# Editing a nanobody against a Bacillales DUF3168 protein

The target is a DUF3168 domain-containing protein from Bacillales.

Target sequence: MIQTAMAELQKGIYERLSTDTALAKKVTGVFDYIGEDQLHPYVTVNEPISLPYNTKQSFGEELSIVINSWSTYAGKKESYDILNHCLSALSKKIEMTGFVIKKVDVDTIQVIDDADSRIKHGILRMKYVIQNN

Starting nanobody, numbered sequentially along the chain: QVQLQESGGGLVQAGGSLRLSCAASGRTDIINVMGWFRQAPGKEREFVAAIRWSDGSTNYADSVKGRFTISRDNAKNTVYLQMNSLKPEDTAVYYCAAGLFLNSRSTFPYWGQGTQVTVSS

Folding the sequences together gives this model.
């Protein structure tokens, strides 16, 4: 049976980050979507983007997902620190029912100024190759 | 498993003060933030204040800034809410809550049973 891992991956990433005690010391919260007026700094997790990655035996996907940091620190140091804490938290294995993670890559890391110039936006893009189990 | 026990509620005249306490027991190694929410009759529960254990950082609702002070005693796993210049609109059941994150919209998985605060005019 063919199933997408998008929901399980987002859930796994969210749970890994939102239960990580080291990250909790650095940010005020981890959210899977949040509007304005959040106490900085915080992290948000985007919905994944899926591309097929089939083998001969099973359906597979390459999932791209962005983890964002939002900081009001004058420089970019706090954003880099938060993204490093996110990387550390995500280095631990994510268990997903019905799927196997075959490969994990860091695609890109960058920190940019937001339209509100007091806000620094950290962007960590992760790539996961996942097969149906 | 975290258990939270509130104390210090009661009846007070407008302009008066009260101090709430909340003691945490059980698996306190899995929390890093304790705080207070309140719920008045017929209204939604609202955030009041929170403090981060690891560094003492605080977050206050706008409606209580300058009047309420949250503090901690890490040795006792206890947080305090000093409520000064109380107004009738502060009347509510005050709930202690605990979790990992300071943001008021973060999930707080652990809750006390609540303590009533009544401010008479």
């Amino acid at each position: 049976m063919i199933q997408t891992a998008m929901a399980e991956l987002q859930k796994g990433i969210y749970e890994r980050l939102s239960t990580d005690t080291a990250l909790a010391k650095k940010v005020t919260g981890v959210f899977d979507y949040i509007g304005e007026d959040q106490l900085h700094p915080y992290v948000t997790v985007n919905e994944p983007i899926s591309l097929p990655y089939n083998t001969k035996q099973s359906f597979g996907e390459e999932l791209s997902i962005v983890i964002n940091s939002w900081s009001t620190y004058a420089g970019k140091k706090e954003s880099y620190d938060i993204l490093n804490h996110c990387l550390s938290a995500l280095s631990k294995k994510i268990e997903m029912t019905g799927f196997v993670i075959k490969k994990v890559d860091v695609d890109t890391i960058q920190v940019i100024d937001d339209a509100d110039s007091r806000i620094k936006h950290g962007i960590l893009r992760m790539k996961y190759v996942i097969q149906n189990n | 498993q975290v258990q939270l026990q509130e104390s210090g509620g009661g009846l007070v005249q407008a302009g008066g003060s009260l101090r709430l306490s909340c003691a945490a027991s059980g698996r306190t190694d899995i929390i890093n933030v304790m705080g207070w929410f309140r719920q008045a009759p017929g209204k939604e529960r609202e955030f009041v204040a929170a403090i981060r254990w690891s560094d003492g950082s605080t977050n206050y609702a706008d409606s209580v800034k300058g009047r309420f002070t949250i503090s901690r005693d890490n040795a006792k796993n206890t947080v305090y809410l000093q409520m000064n210049s109380l107004k009738p609109e502060d009347t509510a059941v005050y709930y202690c809550a605990a979790g990992l994150f300071l943001n008021s919209r973060s999930t707080f998985p652990y809750w006390g049973q609540g303590t009533q605060v009544t401010v008479s005019s």

Every structure and binding effect described here is computed, not measured.

1. What do Arg52→Ile and Phe101→Leu do to the nanobody? They are predicted to weaken binding, so the starting design remains the current lead. Arg52, in CDR2, hydrogen-bonds to the backbone of target Val27, while Phe101, in CDR3, rests against target Ser18, Ala24 and Val27 through Val30. The variant cannot be placed reliably, perhaps because isoleucine's side chain cannot make that bond and leucine covers less surface than the ring.

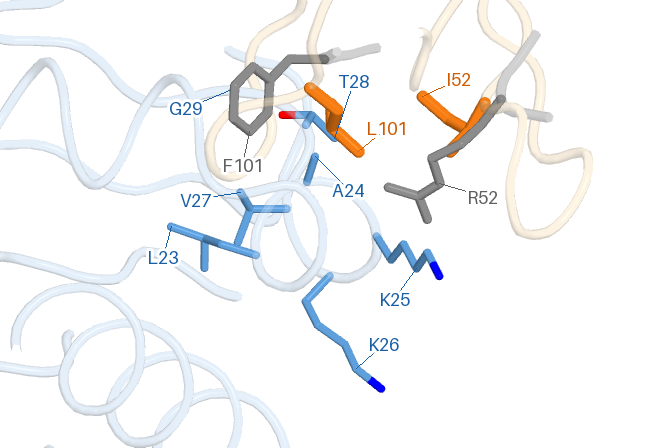
Phe101→Leu and Arg52→Ile, overlaid on the earlier pose, with old side chains gray, new ones orange and target Leu23 through Gly29 blue. Each close-up shows one of several predicted models, with close polar atoms joined by dashes; the text goes by what most predictions agree on, which may be fewer bonds.

2. How do Ser54→Val, Phe101→Trp and Arg105→Asn fare? The trio underperforms in silico. Ser54 in CDR2 touches target Lys25, and Arg105 in CDR3 only grazes target Glu36 and Gln38. The new contacts are uncertain, but tryptophan may be too large for the space Phe101 fills.

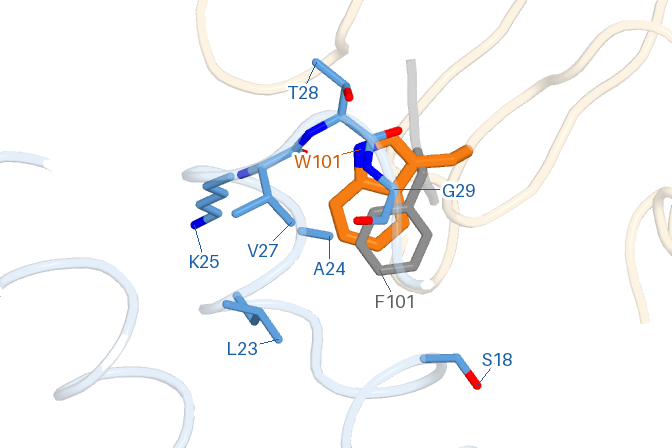
Phe101→Trp, overlaid on the earlier pose beside target Ser18, Ala24 and Val27.

3. What about Ser54→Glu with Ser106→Gly? This is a predicted loss. Glutamate might seem a natural partner for target Lys25, but no dependable complex emerges to show a pairing. Ser106 lightly brushes target Thr28, Gly29 and Phe31, and glycine there may loosen CDR3.

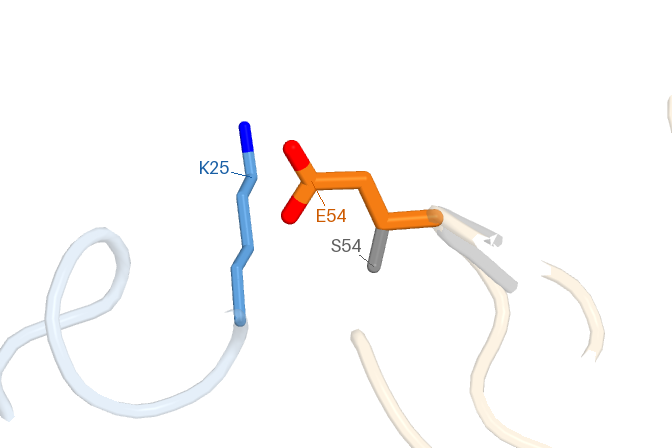
Ser54→Glu, overlaid on the earlier pose beside target Lys25.

4. What follows from Ser54→Leu and Asn103→His? The variant is less likely to bind, by the model, and its placement is unclear. Asn103 in CDR3 pairs backbone to backbone with target Thr28, lies against Thr28 and Phe31, and hydrogen-bonds to Gln38. A histidine ring may fit poorly there, or leucine may crowd target Lys25.

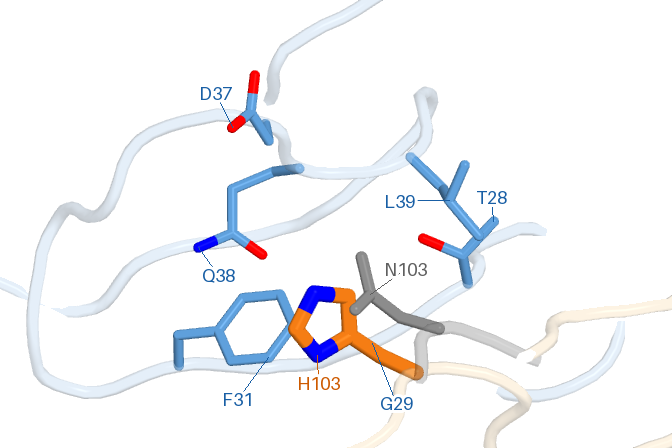
Asn103→His, with target Thr28, Phe31, Gln38 and Leu39.

5. How do Val33→Thr and Asn103→Asp compare with the current lead? They are predicted to improve binding, and both are carried forward. Asp103 keeps the contacts with target Thr28 and Phe31, but trades the Gln38 bond for contact with Leu39 and a hydrogen bond to its backbone. A short carboxylate is well suited to accepting a bond from a backbone amide. Elsewhere, binder Asn32 and Arg105 gain bonds to the backbones of target Ala24 and Glu36, respectively, and binder Leu100 reaches target Thr21. Position 33 in CDR1 makes no lasting contact before or after, though it could act indirectly.

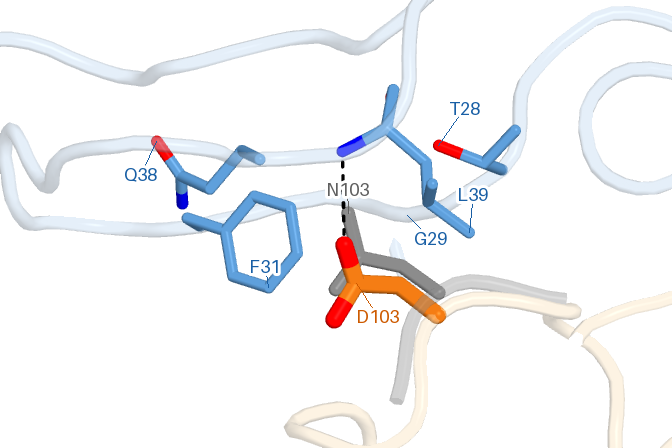
Asn103→Asp, with target Thr28, Phe31, Gln38 and Leu39.

6. What happens with Asp103→Tyr and Ser106→Asp? Predicted binding weakens sharply, leaving no trustworthy pose. Tyrosine is probably too bulky to reproduce aspartate's bond to the backbone of target Leu39. Asp106 would also bring a charge close to the nonpolar ring of target Phe31.

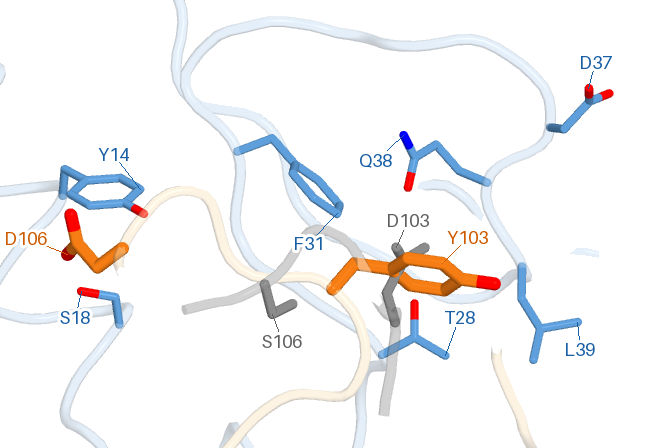
Asp103→Tyr and Ser106→Asp, with target Thr28, Phe31 and Leu39.

7. Where do Asn32→Met, Leu100→Tyr and Leu102→Asn take the design? They bring a large predicted loss. In the current lead, Asn32 bonds to the backbone of target Ala24, Leu100 lies against target Thr19, Thr21 and Ala24, and Leu102 holds target Thr28 through packing and a bond between backbones. Changing all three may disturb too much, though the new arrangement is unresolved.

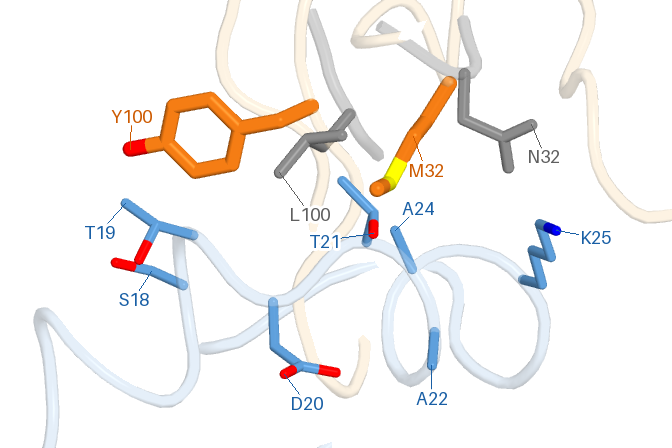
Leu100→Tyr and Asn32→Met, overlaid on the earlier pose beside target Thr19, Thr21 and Ala24.

8. What is the effect of Asp29→Asn with Phe101→Gln? The pair badly underperforms in silico, with no settled position on the target. Asp29 in CDR1 hardly reaches target Thr21, so suspicion falls on Gln101. A flexible polar amide is probably a poor substitute for a broadly packed aromatic ring.

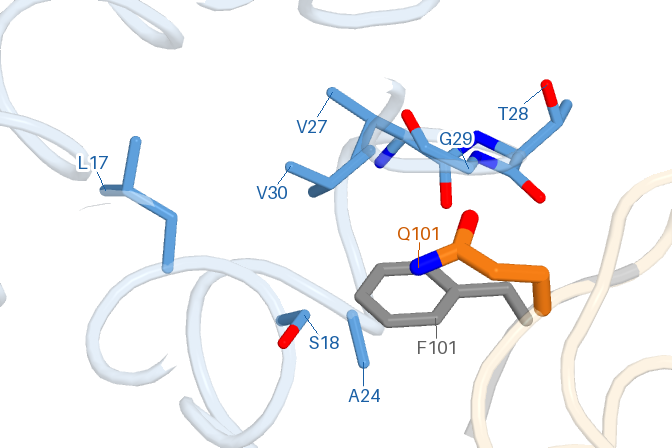
Phe101→Gln, overlaid on the earlier pose beside target Ser18, Ala24 and Val27 through Val30.

9. How does the model treat Ser54→Tyr and Asp103→Glu? It finds the variant far less likely to bind and cannot place it with confidence. Glutamate keeps the charge, but its extra carbon may misalign the bond to target Leu39. The large tyrosine beside target Lys25 could equally be responsible.

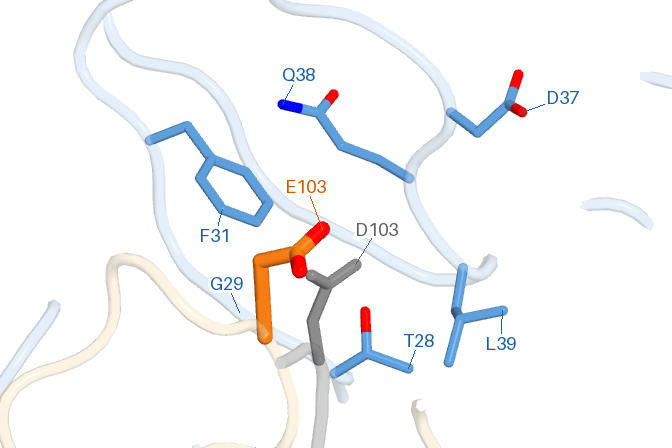
Asp103→Glu, with target Thr28, Phe31 and Leu39.

10. What comes of Ile31→Thr, Asn32→Glu and Ser57→Arg? The result is a predicted gain, and this variant becomes the current lead. Where Ser57 in CDR2 has no stable contact, the longer arginine donates a hydrogen bond to the backbone of target His40. Glu32 gives up the bond to target Ala24 and settles against Lys25, whose charge complements its own. Position 31 stays out of regular contact. Binder Arg52 adds contacts with target Ala24 and Lys25, and binder Asp29 with target Thr21. In exchange, Ser54 eases away from target Lys25, and Asp103 loses its packing against target Thr28 and its bond to Leu39.

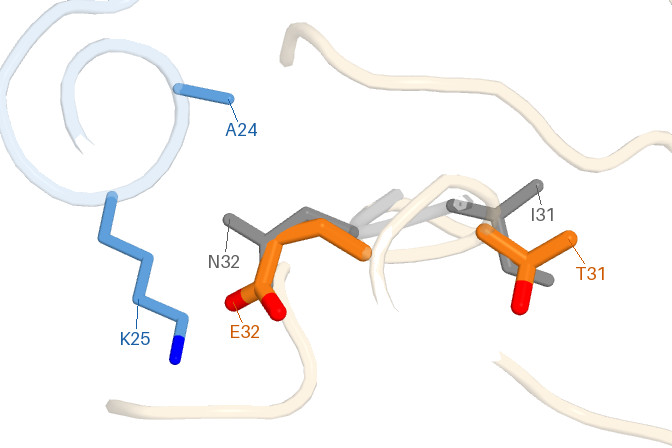
Asn32→Glu and Ile31→Thr, with target Ala24 and Lys25.

11. And Ser54→Arg with Arg57→Asn? These edits are predicted to impair binding severely. No reliable geometry is available, but asparagine is probably too short to reach the backbone of target His40. Arg54 would also set a positive charge next to target Lys25.

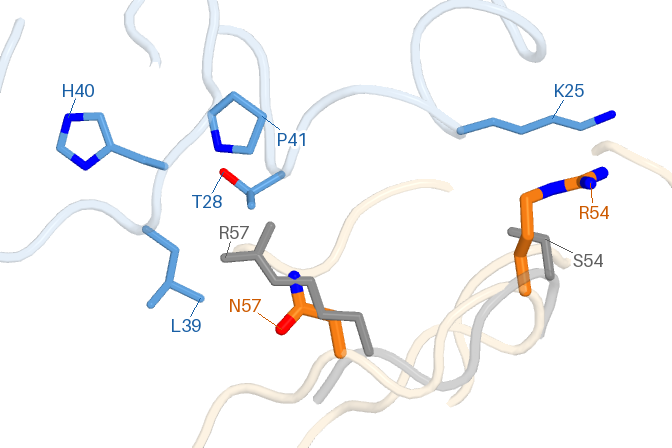
Arg57→Asn and Ser54→Arg, with target Lys25, Leu39 and His40.

12. What do Asn59→Phe and Leu100→Tyr change? They make binding much less likely, by the model. Asn59 in CDR2 leans on target Leu39, and Leu100 on the target helix at Thr19, Thr21 and Ala24. Aromatic rings could crowd either spot, but the pose is too uncertain to tell.

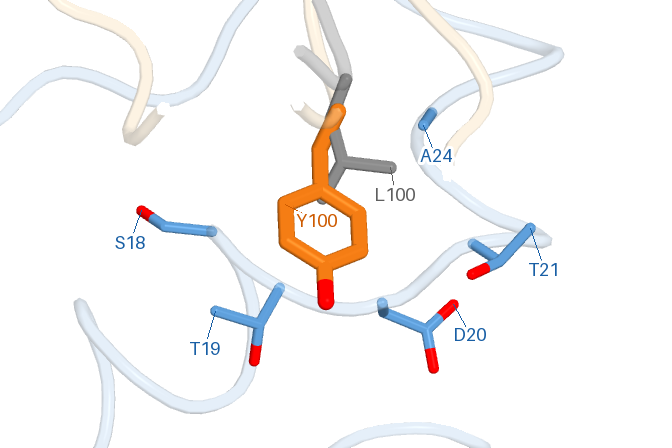
Leu100→Tyr, with target Thr19, Thr21 and Ala24.

13. How do Trp53→Leu and Ser106→Gln perform? The variant outperforms the current lead in silico and replaces it. Where serine only skims the target, Gln106 lies against target Gly29 and Phe31 and hydrogen-bonds to the backbone of Val30, its longer side chain apparently closing a gap. Binder Glu32 now touches target Ala24 and forms a salt bridge with Lys25, and binder Ser54 returns to that lysine. Asp29 slips from target Thr21, and Arg52 loses its bond to target Ala24. Neither residue at binder position 53 makes a steady contact, so its contribution is unclear.

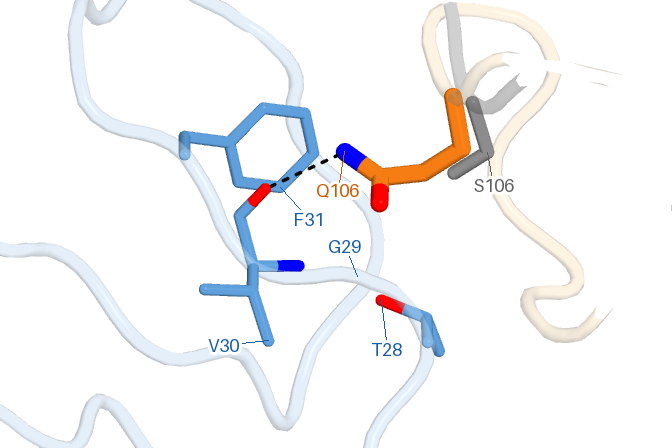
Ser106→Gln, with target Thr28 through Phe31.

14. What results from Arg57→Val and Leu100→Tyr? The predicted loss is large. Val57 drops the bond to target His40 and makes no lasting contact, while Tyr100 touches target Thr19 and Ala24 just as leucine does. Binder Asp103 loses its bond to target Leu39, which is present again in the current lead. Binder Arg105 trades a bond to the backbone of target Asp37 and packing against Gln38 for a hydrogen bond to Gln38. The lost bonds to the target backbone are a plausible cause.

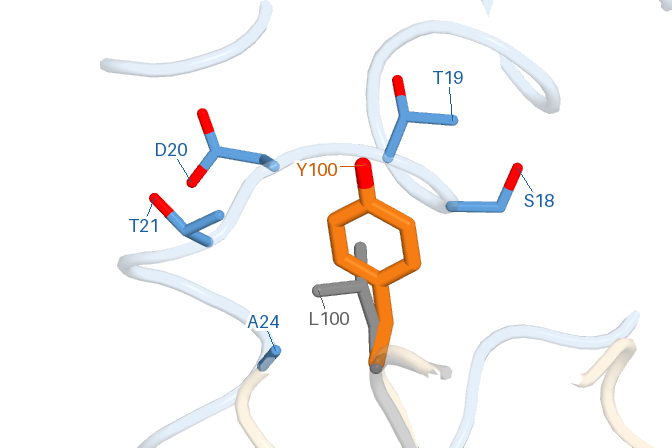
Leu100→Tyr, with target Ser18 through Thr21 and Ala24.

15. What if the edits are Asp29→Thr and Arg57→His? Binding is predicted to be far weaker, and no clear complex forms in the model. Asp29 has only a glancing contact with target Thr21, so the likelier problem is that histidine lacks arginine's reach toward target His40.

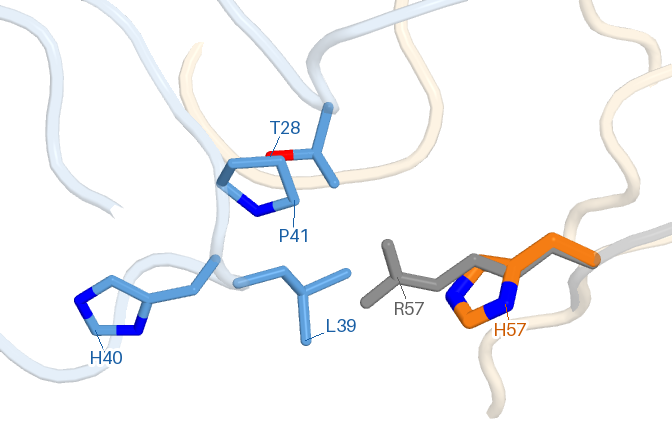
Arg57→His, overlaid on the earlier pose beside target Leu39, His40 and Pro41.

16. How do Phe101→His and Asp103→His turn out? They underperform heavily in silico, and their contacts cannot be assigned. His101 offers a smaller, more polar ring to the patch around target Val27. His103 replaces the compact carboxylate that bonds to target Leu39. Either could unseat CDR3.

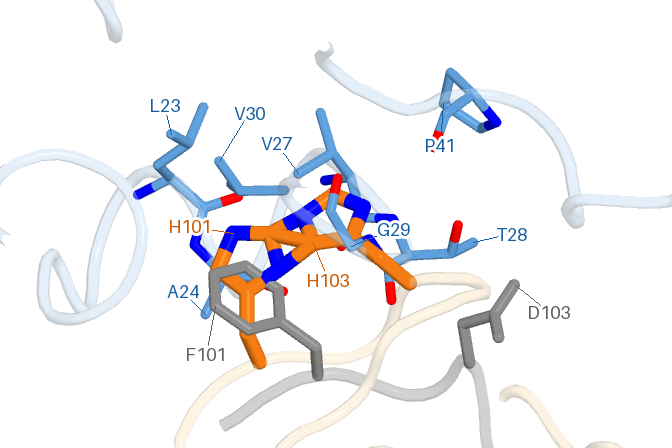
Phe101→His and Asp103→His, overlaid on the earlier pose beside target Ala24 and Val27 through Val30.

17. What does pairing Asp29→Pro with Arg57→Thr do? It produces a steep predicted loss with no well-defined pose. Threonine is unlikely to span the distance to target His40, and proline may reshape CDR1 near target Thr21.

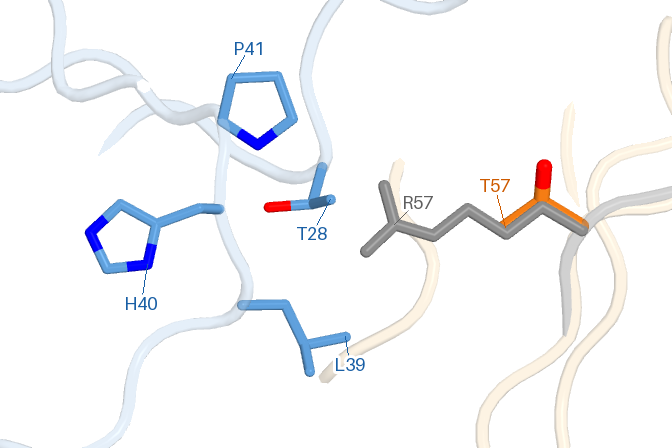
Arg57→Thr, overlaid on the earlier pose beside target Leu39, His40 and Pro41.

18. How does the design respond to Ser54→Ile and Leu100→Ser? It becomes far less likely to bind, by the model. Its placement is doubtful, but serine would probably surrender leucine's nonpolar contact with target Thr19 and Ala24. Branched isoleucine may also fit poorly beside target Lys25.

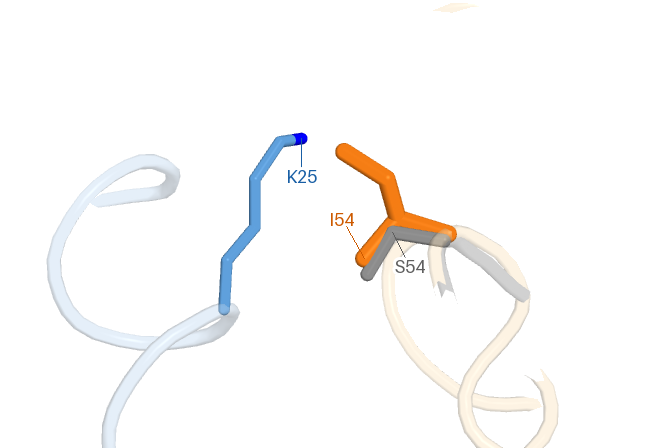
Ser54→Ile, overlaid on the earlier pose beside target Lys25.

The best design overall comes from trial 13. It carries Ile31→Thr, Asn32→Glu, Val33→Thr, Trp53→Leu, Ser57→Arg, Asn103→Asp and Ser106→Gln. It far outperforms the start in silico, and its interface is modelled with confidence.

Final sequence: QVQLQESGGGLVQAGGSLRLSCAASGRTDITETMGWFRQAPGKEREFVAAIRLSDGRTNYADSVKGRFTISRDNAKNTVYLQMNSLKPEDTAVYYCAAGLFLDSRQTFPYWGQGTQVTVSS

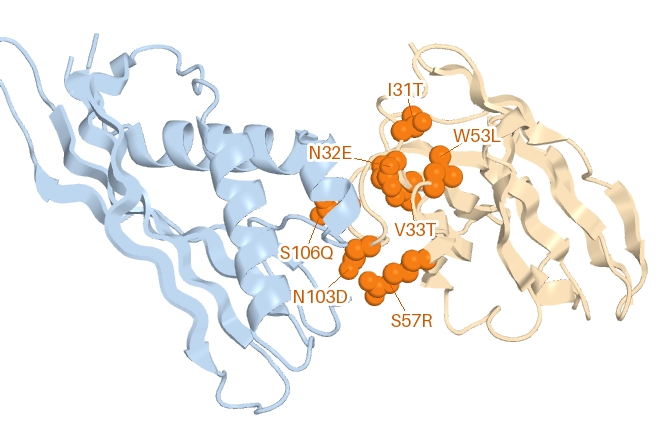
The whole final complex, with the target pale blue, the binder pale orange and side chains that differ from the start as orange spheres.

What does this target want from a binder? Every trial combines edits, so preferences at single positions are inferences. The predictions favor a nonpolar CDR3 core, with Leu100 against target Thr19 and Ala24, Phe101 spanning the target's helix and the loop from Val27 to Val30, and Leu102 on target Thr28. Binder positions 102 and 103 also bond to that threonine backbone to backbone.

Around this core, the predictions favor polar side chains of suitable length to reach the target's exposed loop backbone. The short Asp103 bonds to target Leu39 and the longer Gln106 to target Val30. Binder arginines reach farther: Arg52 to Val27, Arg57 to His40, and Arg105 to Glu36 and Asp37. Target Lys25 appears to suit the binder's acidic Glu32 and small Ser54, while binder Asn59 rests against target Leu39.

The edits to avoid are those that recur in predicted losses: replacing Phe101, putting tyrosine at position 100, enlarging Ser54 or Asp103, and shortening Arg57.